A phenylalanine on a helix, with charged residues nearby, marks the binding site on this target, a putative transcriptional regulator from Betaproteobacteria. The binder is a nanobody, numbered sequentially along its chain.

Target: MIRLRLTELLADESFRRGRRVELLEVAQATGIHRTTLSKMVNVRGYNATLANVDALCKFFRCGVGDIATYVRDEDVPAAAGDVRSAPEQP

Starting nanobody: DVQLVESGGGVVQPGGSLRLSCVASGYTYGIKVMGWYRQAPGKEREKVAHISSFGRLHYADSAKGRFTISRDESKNTVYLQMNSLRPEDTAAYYCRAIDILTLNFYWGQGTLVTVSS

Computed backbone of the complex, before any changes:
Amino acid sequence: MIRLRLTELLADESFRRGRRVELLEVAQATGIHRTTLSKMVNVRGYNATLANVDALCKFFRCGVGDIATYVRDEDVPAAAGDVRSAPEQP
Amino acid sequence: DVQLVESGGGVVQPGGSLRLSCVASGYTYGIKVMGWYRQAPGKEREKVAHISSFGRLHYADSAKGRFTISRDESKNTVYLQMNSLRPEDTAAYYCRAIDILTLNFYWGQGTLVTVSS
């Protein structure tokens, strides 16, 4: 599955700034709804749009490979599959 | 919860070397960003070096070329190798970490480094 590394990017940015950078701040800067960002963090296999990925690359000044990674199915906790992905793509 | 414990501080002559260690304990699964700060007497705490969640190394200008940060993930430990120490490096050195799951910051208690003749 494709895992979105938004939590890692938030932590790196928070460390760089010396203060918490939370989803609301990212939403305000990128125009991505806070609920969508929350799903990228909390929903396993969330189907984010490429437009969302593009905006995050601009905000974090990173590449797509910094945002998204492939995780083997055997390395994914079984309980994580219980969370339903929302059909909120643009 | 997470605790950070520094060690390796001490008194050294100018030009000498020290290796600082910071061990993270507790629930450390999300501890992916770790680094070092320092505070000299009468000065503000300043960043020295850190390792990003992607393993990238970052150094303050005062540390470049003299200090090396590294990590042993199997031991939840970050190191700061300090070479060519100067009296200006005299400070309390603090480990800092952030948990990627909670965005909580953690500080160690600090270890004192004194560089004097």

All structures and binding changes here come from a computational model of the interface, not from measurement.

That phenylalanine, target F15, starts out surrounded by binder V33, Y37, K47, H50, R96, I98 and F105. The nanobody's CDR2 loop lies against target R5, E8, D12 and D66, while CDR3 reaches from E8 to R20. Each variant is built on and compared with the incumbent, the best design so far.

## Variant 1

What does R96G/L103P do in CDR3?

Prediction: It binds far worse. Binder G96 all but loses the arginine's contact with target F15. P103 gains a backbone hydrogen bond to target R20 but gives up the leucine's packing on L10 and A11. The lost nonpolar contact probably outweighs the gains.

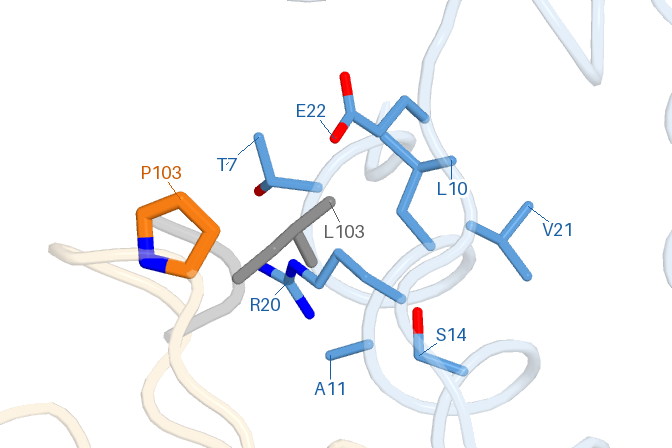
L103P near target L10, A11 and R20, with the old side chain gray, the new one orange and target residues blue. Throughout, dashed lines are the polar contacts of just the one model drawn; the discussion ignores those that don't recur across predictions.

## Variant 2

How does V33P/R56K, spanning CDR1 and CDR2, compare?

Prediction: It is neutral, so the incumbent stays. Binder P33 keeps the valine's contacts with target A11 and F15 but not D12, and K56 loses the arginine's salt bridge to target D66. New CDR3 contacts with target S14 and R20 may compensate.

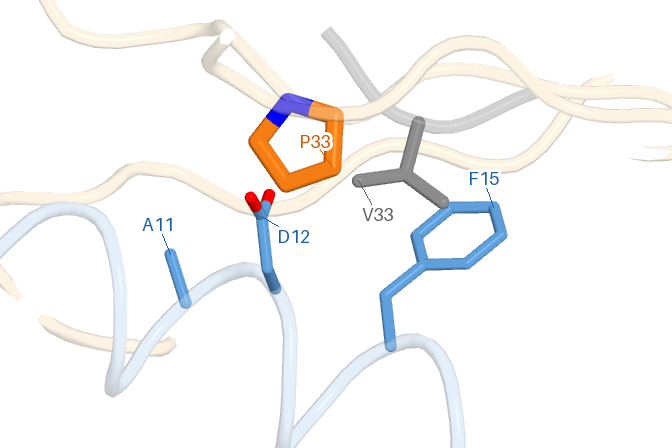
V33P beside target A11, D12 and F15.

## Variant 3

What follows from the larger side chains of G35Q/S52D/L103Y?

Prediction: The variant underperforms badly in silico. No reliable pose emerges, so any explanation is tentative. Binder Q35 may crowd target F15, D52 puts like charge near target D12, and Y103 may not fit the leucine's place against L10 and A11.

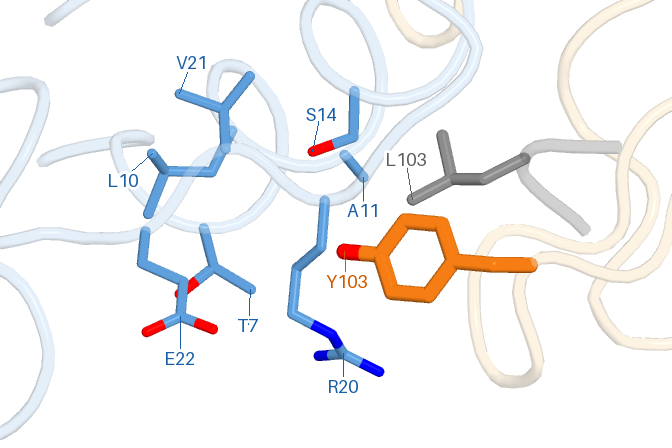
L103Y with target L10, A11 and R20.

## Variant 4

How does CDR2 take F54L/R56K?

Prediction: The pair is beneficial and becomes the incumbent. Binder L54 keeps the phenylalanine's contacts with target R5 and D66, dropping E8 and L9, and this time K56 holds the salt bridge to D66. Binder Y27 also reaches target Q89. A smaller side chain may suit this charged patch, though neither substitution is isolated.

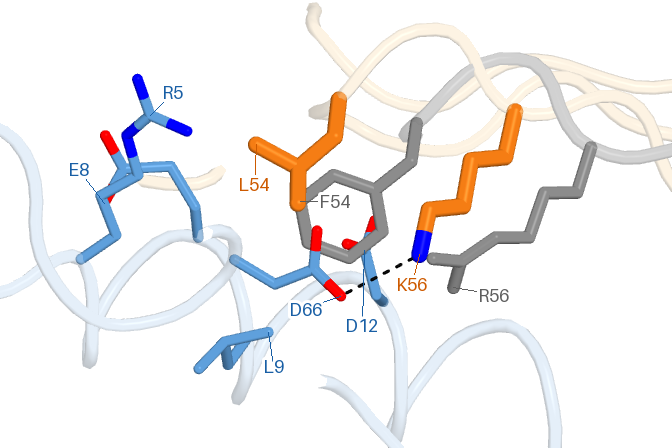
F54L/R56K among target R5, E8, L9 and D66.

## Variant 5

What happens with L103N/F105L in CDR3?

Prediction: The result is a much poorer binder, with no dependable pose. Binder L103 offered a nonpolar surface to target L10 and A11, while F105 lay across S14, F15 and the G18 to R20 loop. A polar amide and a smaller leucine plausibly cover these less well.

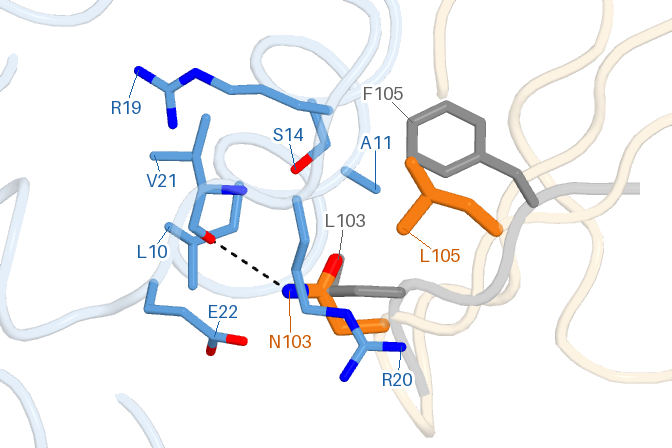
L103N/F105L near target L10, A11, S14 and R20.

## Variant 6

How does Y29L/F105I, which exchanges aromatic side chains for aliphatic ones, fare?

Prediction: It comes out far behind, and its placement is uncertain. Binder Y29 rested on target A86, and F105 on F15 and the following loop. Isoleucine is hydrophobic too, but may lack the ring's flat reach.

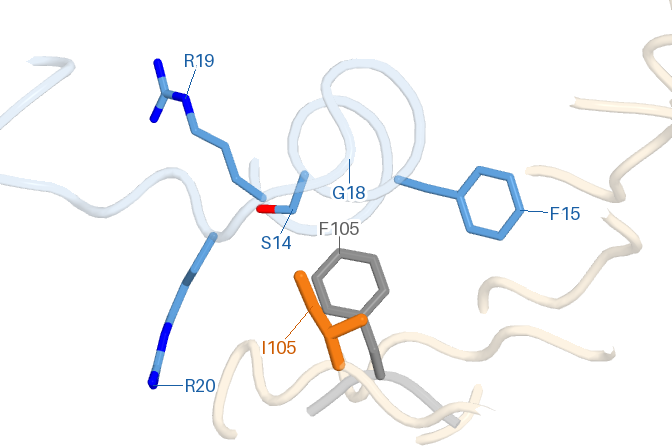
F105I by target S14, F15, R19 and R20.

## Variant 7

What is the effect of S53A/I98A?

Prediction: It is deleterious. Binder A53 keeps the backbone hydrogen bond to target D12 but loses the one from serine's hydroxyl. A98 leaves target A11 and only grazes F15, both of which the isoleucine covered. Either loss could matter.

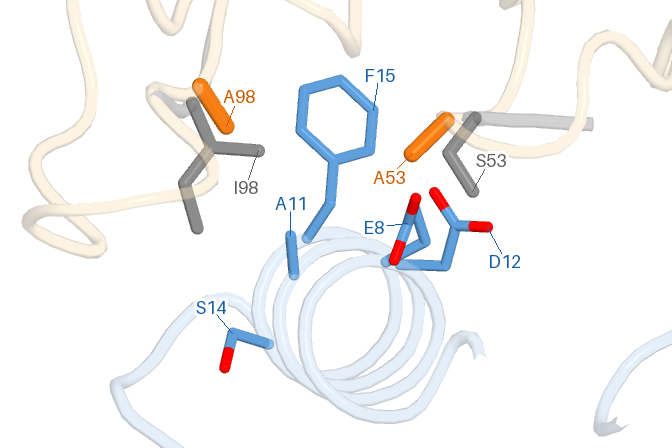
S53A/I98A with target E8, A11, D12 and F15.

## Variant 8

What about L101S/N104G in CDR3?

Prediction: The variant binds much worse and finds no convincing pose. Binder L101 only brushed target V83 and A86, and N104 only R20, so contacts do not explain this. The loop's own shape may depend on these residues.

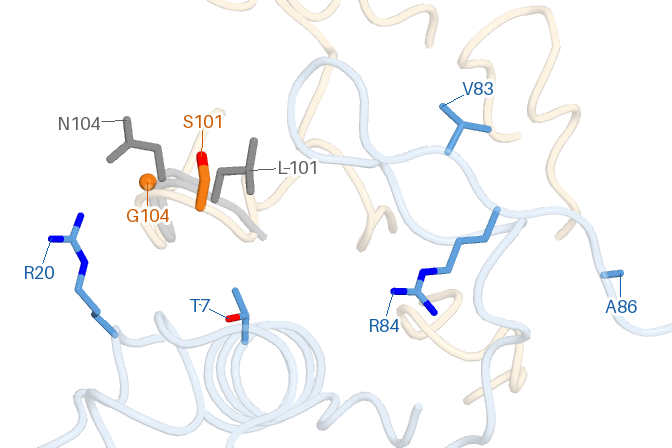
L101S/N104G near target R20, V83 and A86.

## Variant 9

How does CDR1 respond to V33L/G35H?

Prediction: The pair is strongly deleterious, leaving the pose unresolved. Binder V33 sat against target A11, D12 and F15, with G35 just at the edge of F15. Enlarging both may take up the room that ring needs.

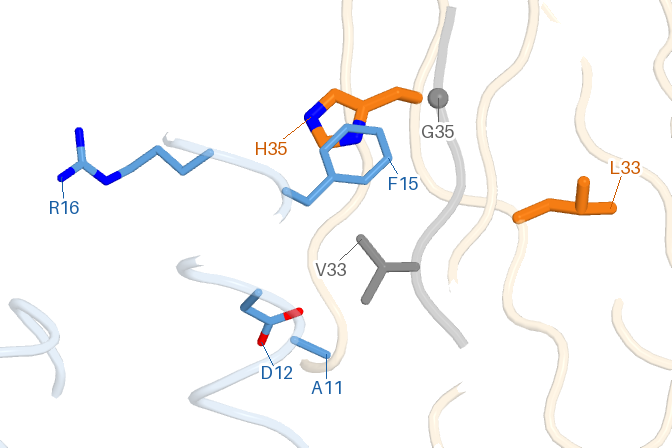
V33L/G35H laid onto the earlier design's pose, with target A11, D12 and F15.

## Variant 10

What do the small additions of S53T/F105Y do?

Prediction: The design falls far behind, without a trustworthy pose. Binder T53 adds a methyl where serine hydrogen-bonded to target D12, and Y105 adds a hydroxyl to the ring lying on F15 and the adjoining loop. Either spot may be too tight.

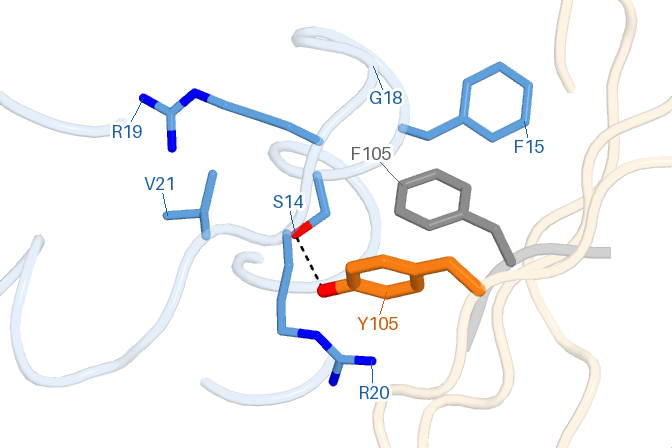
F105Y beside target F15, G18, R19 and R20.

## Variant 11

And if the threonine has another partner, in S53T/R96Y?

Prediction: This is a far poorer binder, also with no settled pose. Binder Y96 puts a bulky ring where arginine met target F15. The shared S53T hints that branching fits badly beside target E8 and D12, though it is never tried alone.

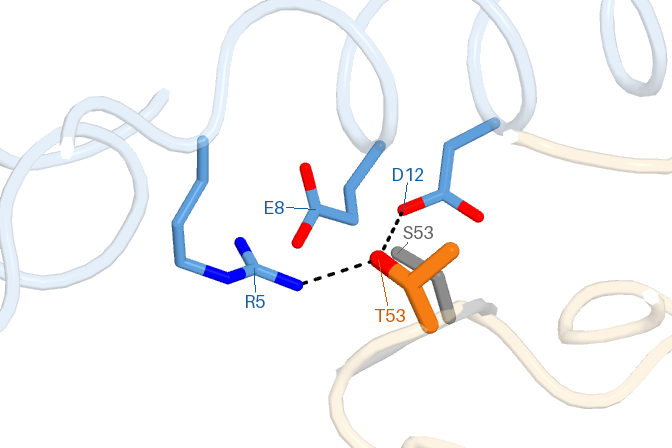
S53T near target R5, E8 and D12.

## Variant 12

Where does V33P/S53A/L57T land?

Prediction: It outperforms the incumbent in silico and replaces it. Binder P33 packs on target A11 and F15, releasing D12, and neither residue at 57 makes steady contact. A53 again loses the side-chain hydrogen bond to D12, but binder L54 gains a backbone one and packs on target E8. The hydroxyl thus seems dispensable, which points to I98A as the likelier liability in variant 7.

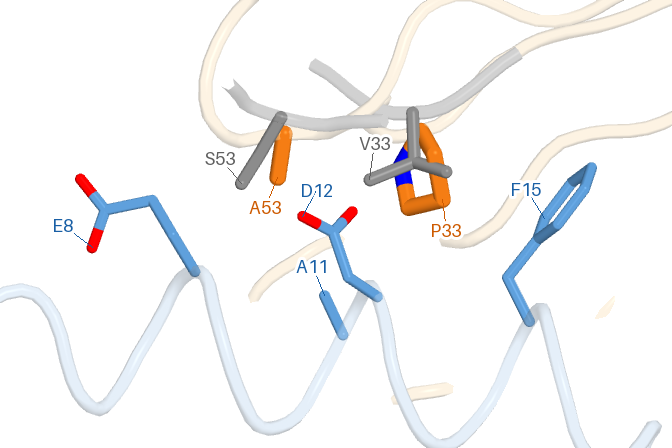
V33P/S53A with target E8, A11, D12 and F15.

## Variant 13

What do the positive charges of Y29K/S52R bring?

Prediction: The variant binds far worse. Binder R52 forms a salt bridge with target D12, which serine scarcely reached. However, K29 loses the tyrosine's packing on target P87, and binder Y27 leaves P90. Those losses, or the arginine's bulk, may outweigh the charge pair.

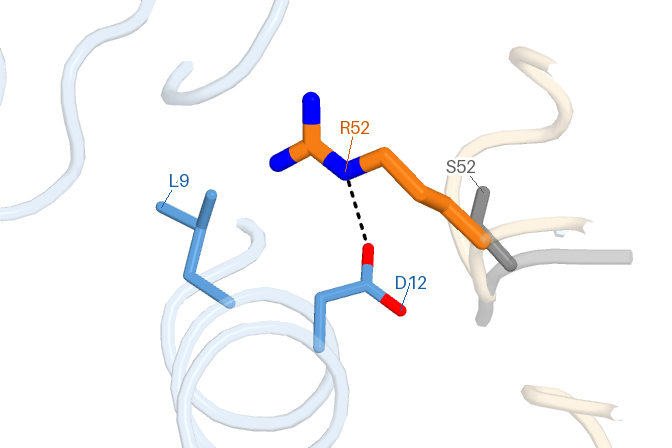
S52R beside target L9 and D12.

## Variant 14

How does T28G/I98D/I100Y compare?

Prediction: It underperforms severely in silico, with no credible pose. Binder T28 had no steady contact, but I98 packed on target S14 and F15, and I100 on T7 and E8. Burying aspartate against F15 is probably costly, and tyrosine may crowd the helix.

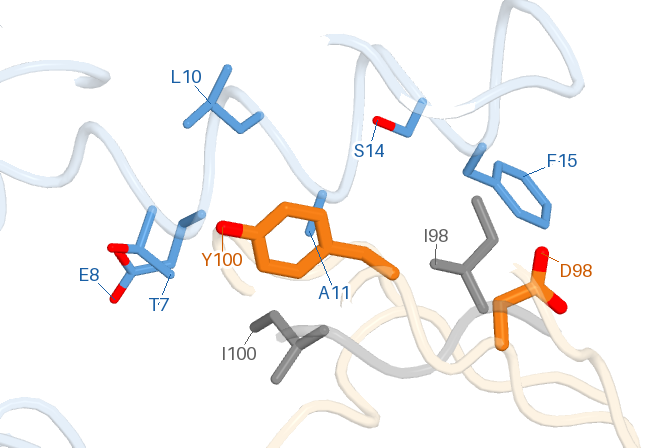
I98D/I100Y along target T7, E8, S14 and F15.

## Variant 15

What does R96I/A97G do at the base of CDR3?

Prediction: It comes out ahead and is the new incumbent. Binder R96 had come to only skim target F15 and G18, whereas I96 packs on F15. A compact hydrocarbon plausibly suits the ring better than a long, charged chain. Position 97 makes no steady contact before or after, but glycine could help through backbone flexibility.

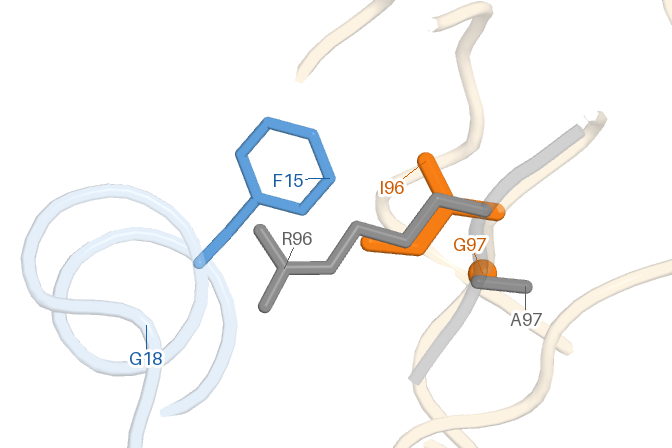
R96I/A97G near target F15 and G18.

## Variant 16

What comes of L103V/F105L, both still hydrophobic?

Prediction: The pair is highly deleterious. The pose shifts, with binder V103 keeping target R20 but losing L10 and A11, and L105 keeping G18 but losing S14, F15 and R19. Size and shape appear to matter as well as hydrophobicity.

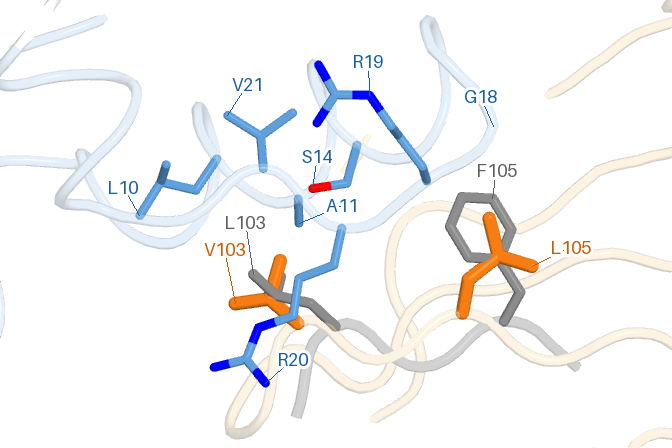
L103V/F105L with target L10, A11, S14 and R20.

## Variant 17

How does the more polar Y29Q/S52K/F105N fare?

Prediction: It is a much poorer binder. Binder Q29 loses target P87, K52 packs on D12 without a salt bridge, and N105 retains only glancing contacts, none with F15. Binder Y37 gains hydrogen bonds to the target backbone at F15 and G18, apparently too little to make up for the lost packing.

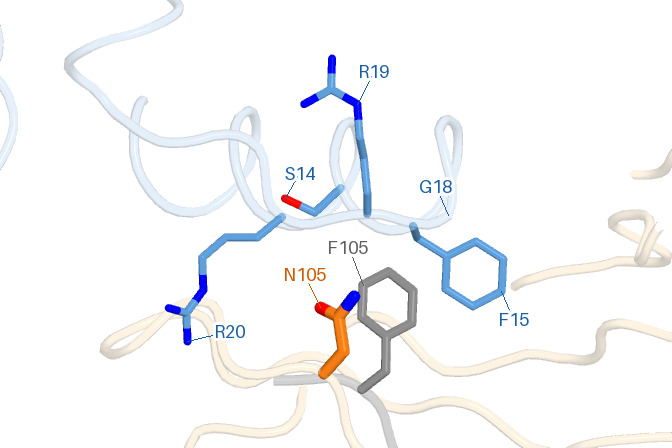
F105N by target S14, F15, G18 and R19.

## Variant 18

What does Y29L/A53N change?

Prediction: The variant binds far worse. Binder N53 restores a side-chain hydrogen bond to target D12, but L29 loses P87 and the pose shifts. Binder L54 lets go of target E8 and D12, and F105 of F15. Crowding at 53 or the missing tyrosine could be responsible.

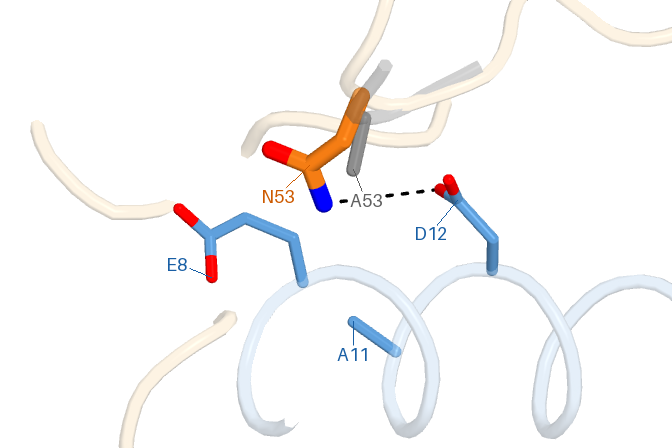
A53N beside target E8, A11 and D12.

## What this target wants

The best design is variant 15, which carries V33P/S53A/F54L/R56K/L57T/R96I/A97G. It is predicted to bind far better than the start, with a confidently modelled interface.

Final nanobody: DVQLVESGGGVVQPGGSLRLSCVASGYTYGIKPMGWYRQAPGKEREKVAHISALGKTHYADSAKGRFTISRDESKNTVYLQMNSLRPEDTAAYYCIGIDILTLNFYWGQGTLVTVSS

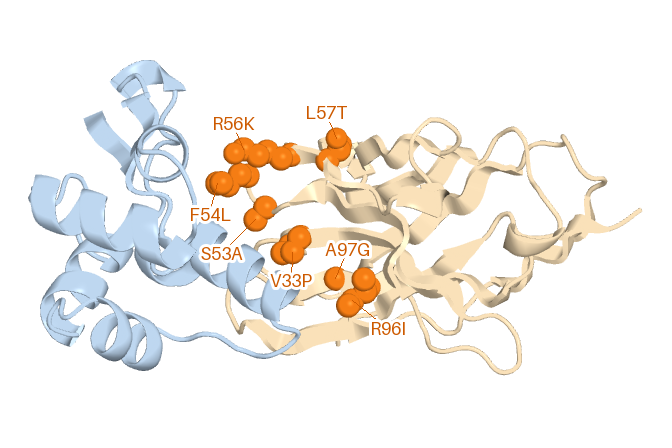
The whole final complex, with the target pale blue, the binder pale orange and side chains that differ from the start as orange spheres.

The predictions favor a snug, largely nonpolar enclosure for target F15, made of binder P33, H50, I96, I98 and the ring of F105. They also favor binder I100 against target T7 and E8, a full-length L103 against L10 and A11, and Y29 on P87. In CDR2, they favor a small residue at 53 and leucine at 54, both hydrogen-bonding through the backbone to target D12, with a positive side chain at 56 facing D66.

The predictions argue against bulk at binder 35, 52 and 53, shrinking or charging I98, and replacing Y29, L103, F105 or the L101/N104 pair. New hydrogen bonds and salt bridges do not rescue variants that lose packing. Since substitutions always come in groups, each single-position preference remains an inference.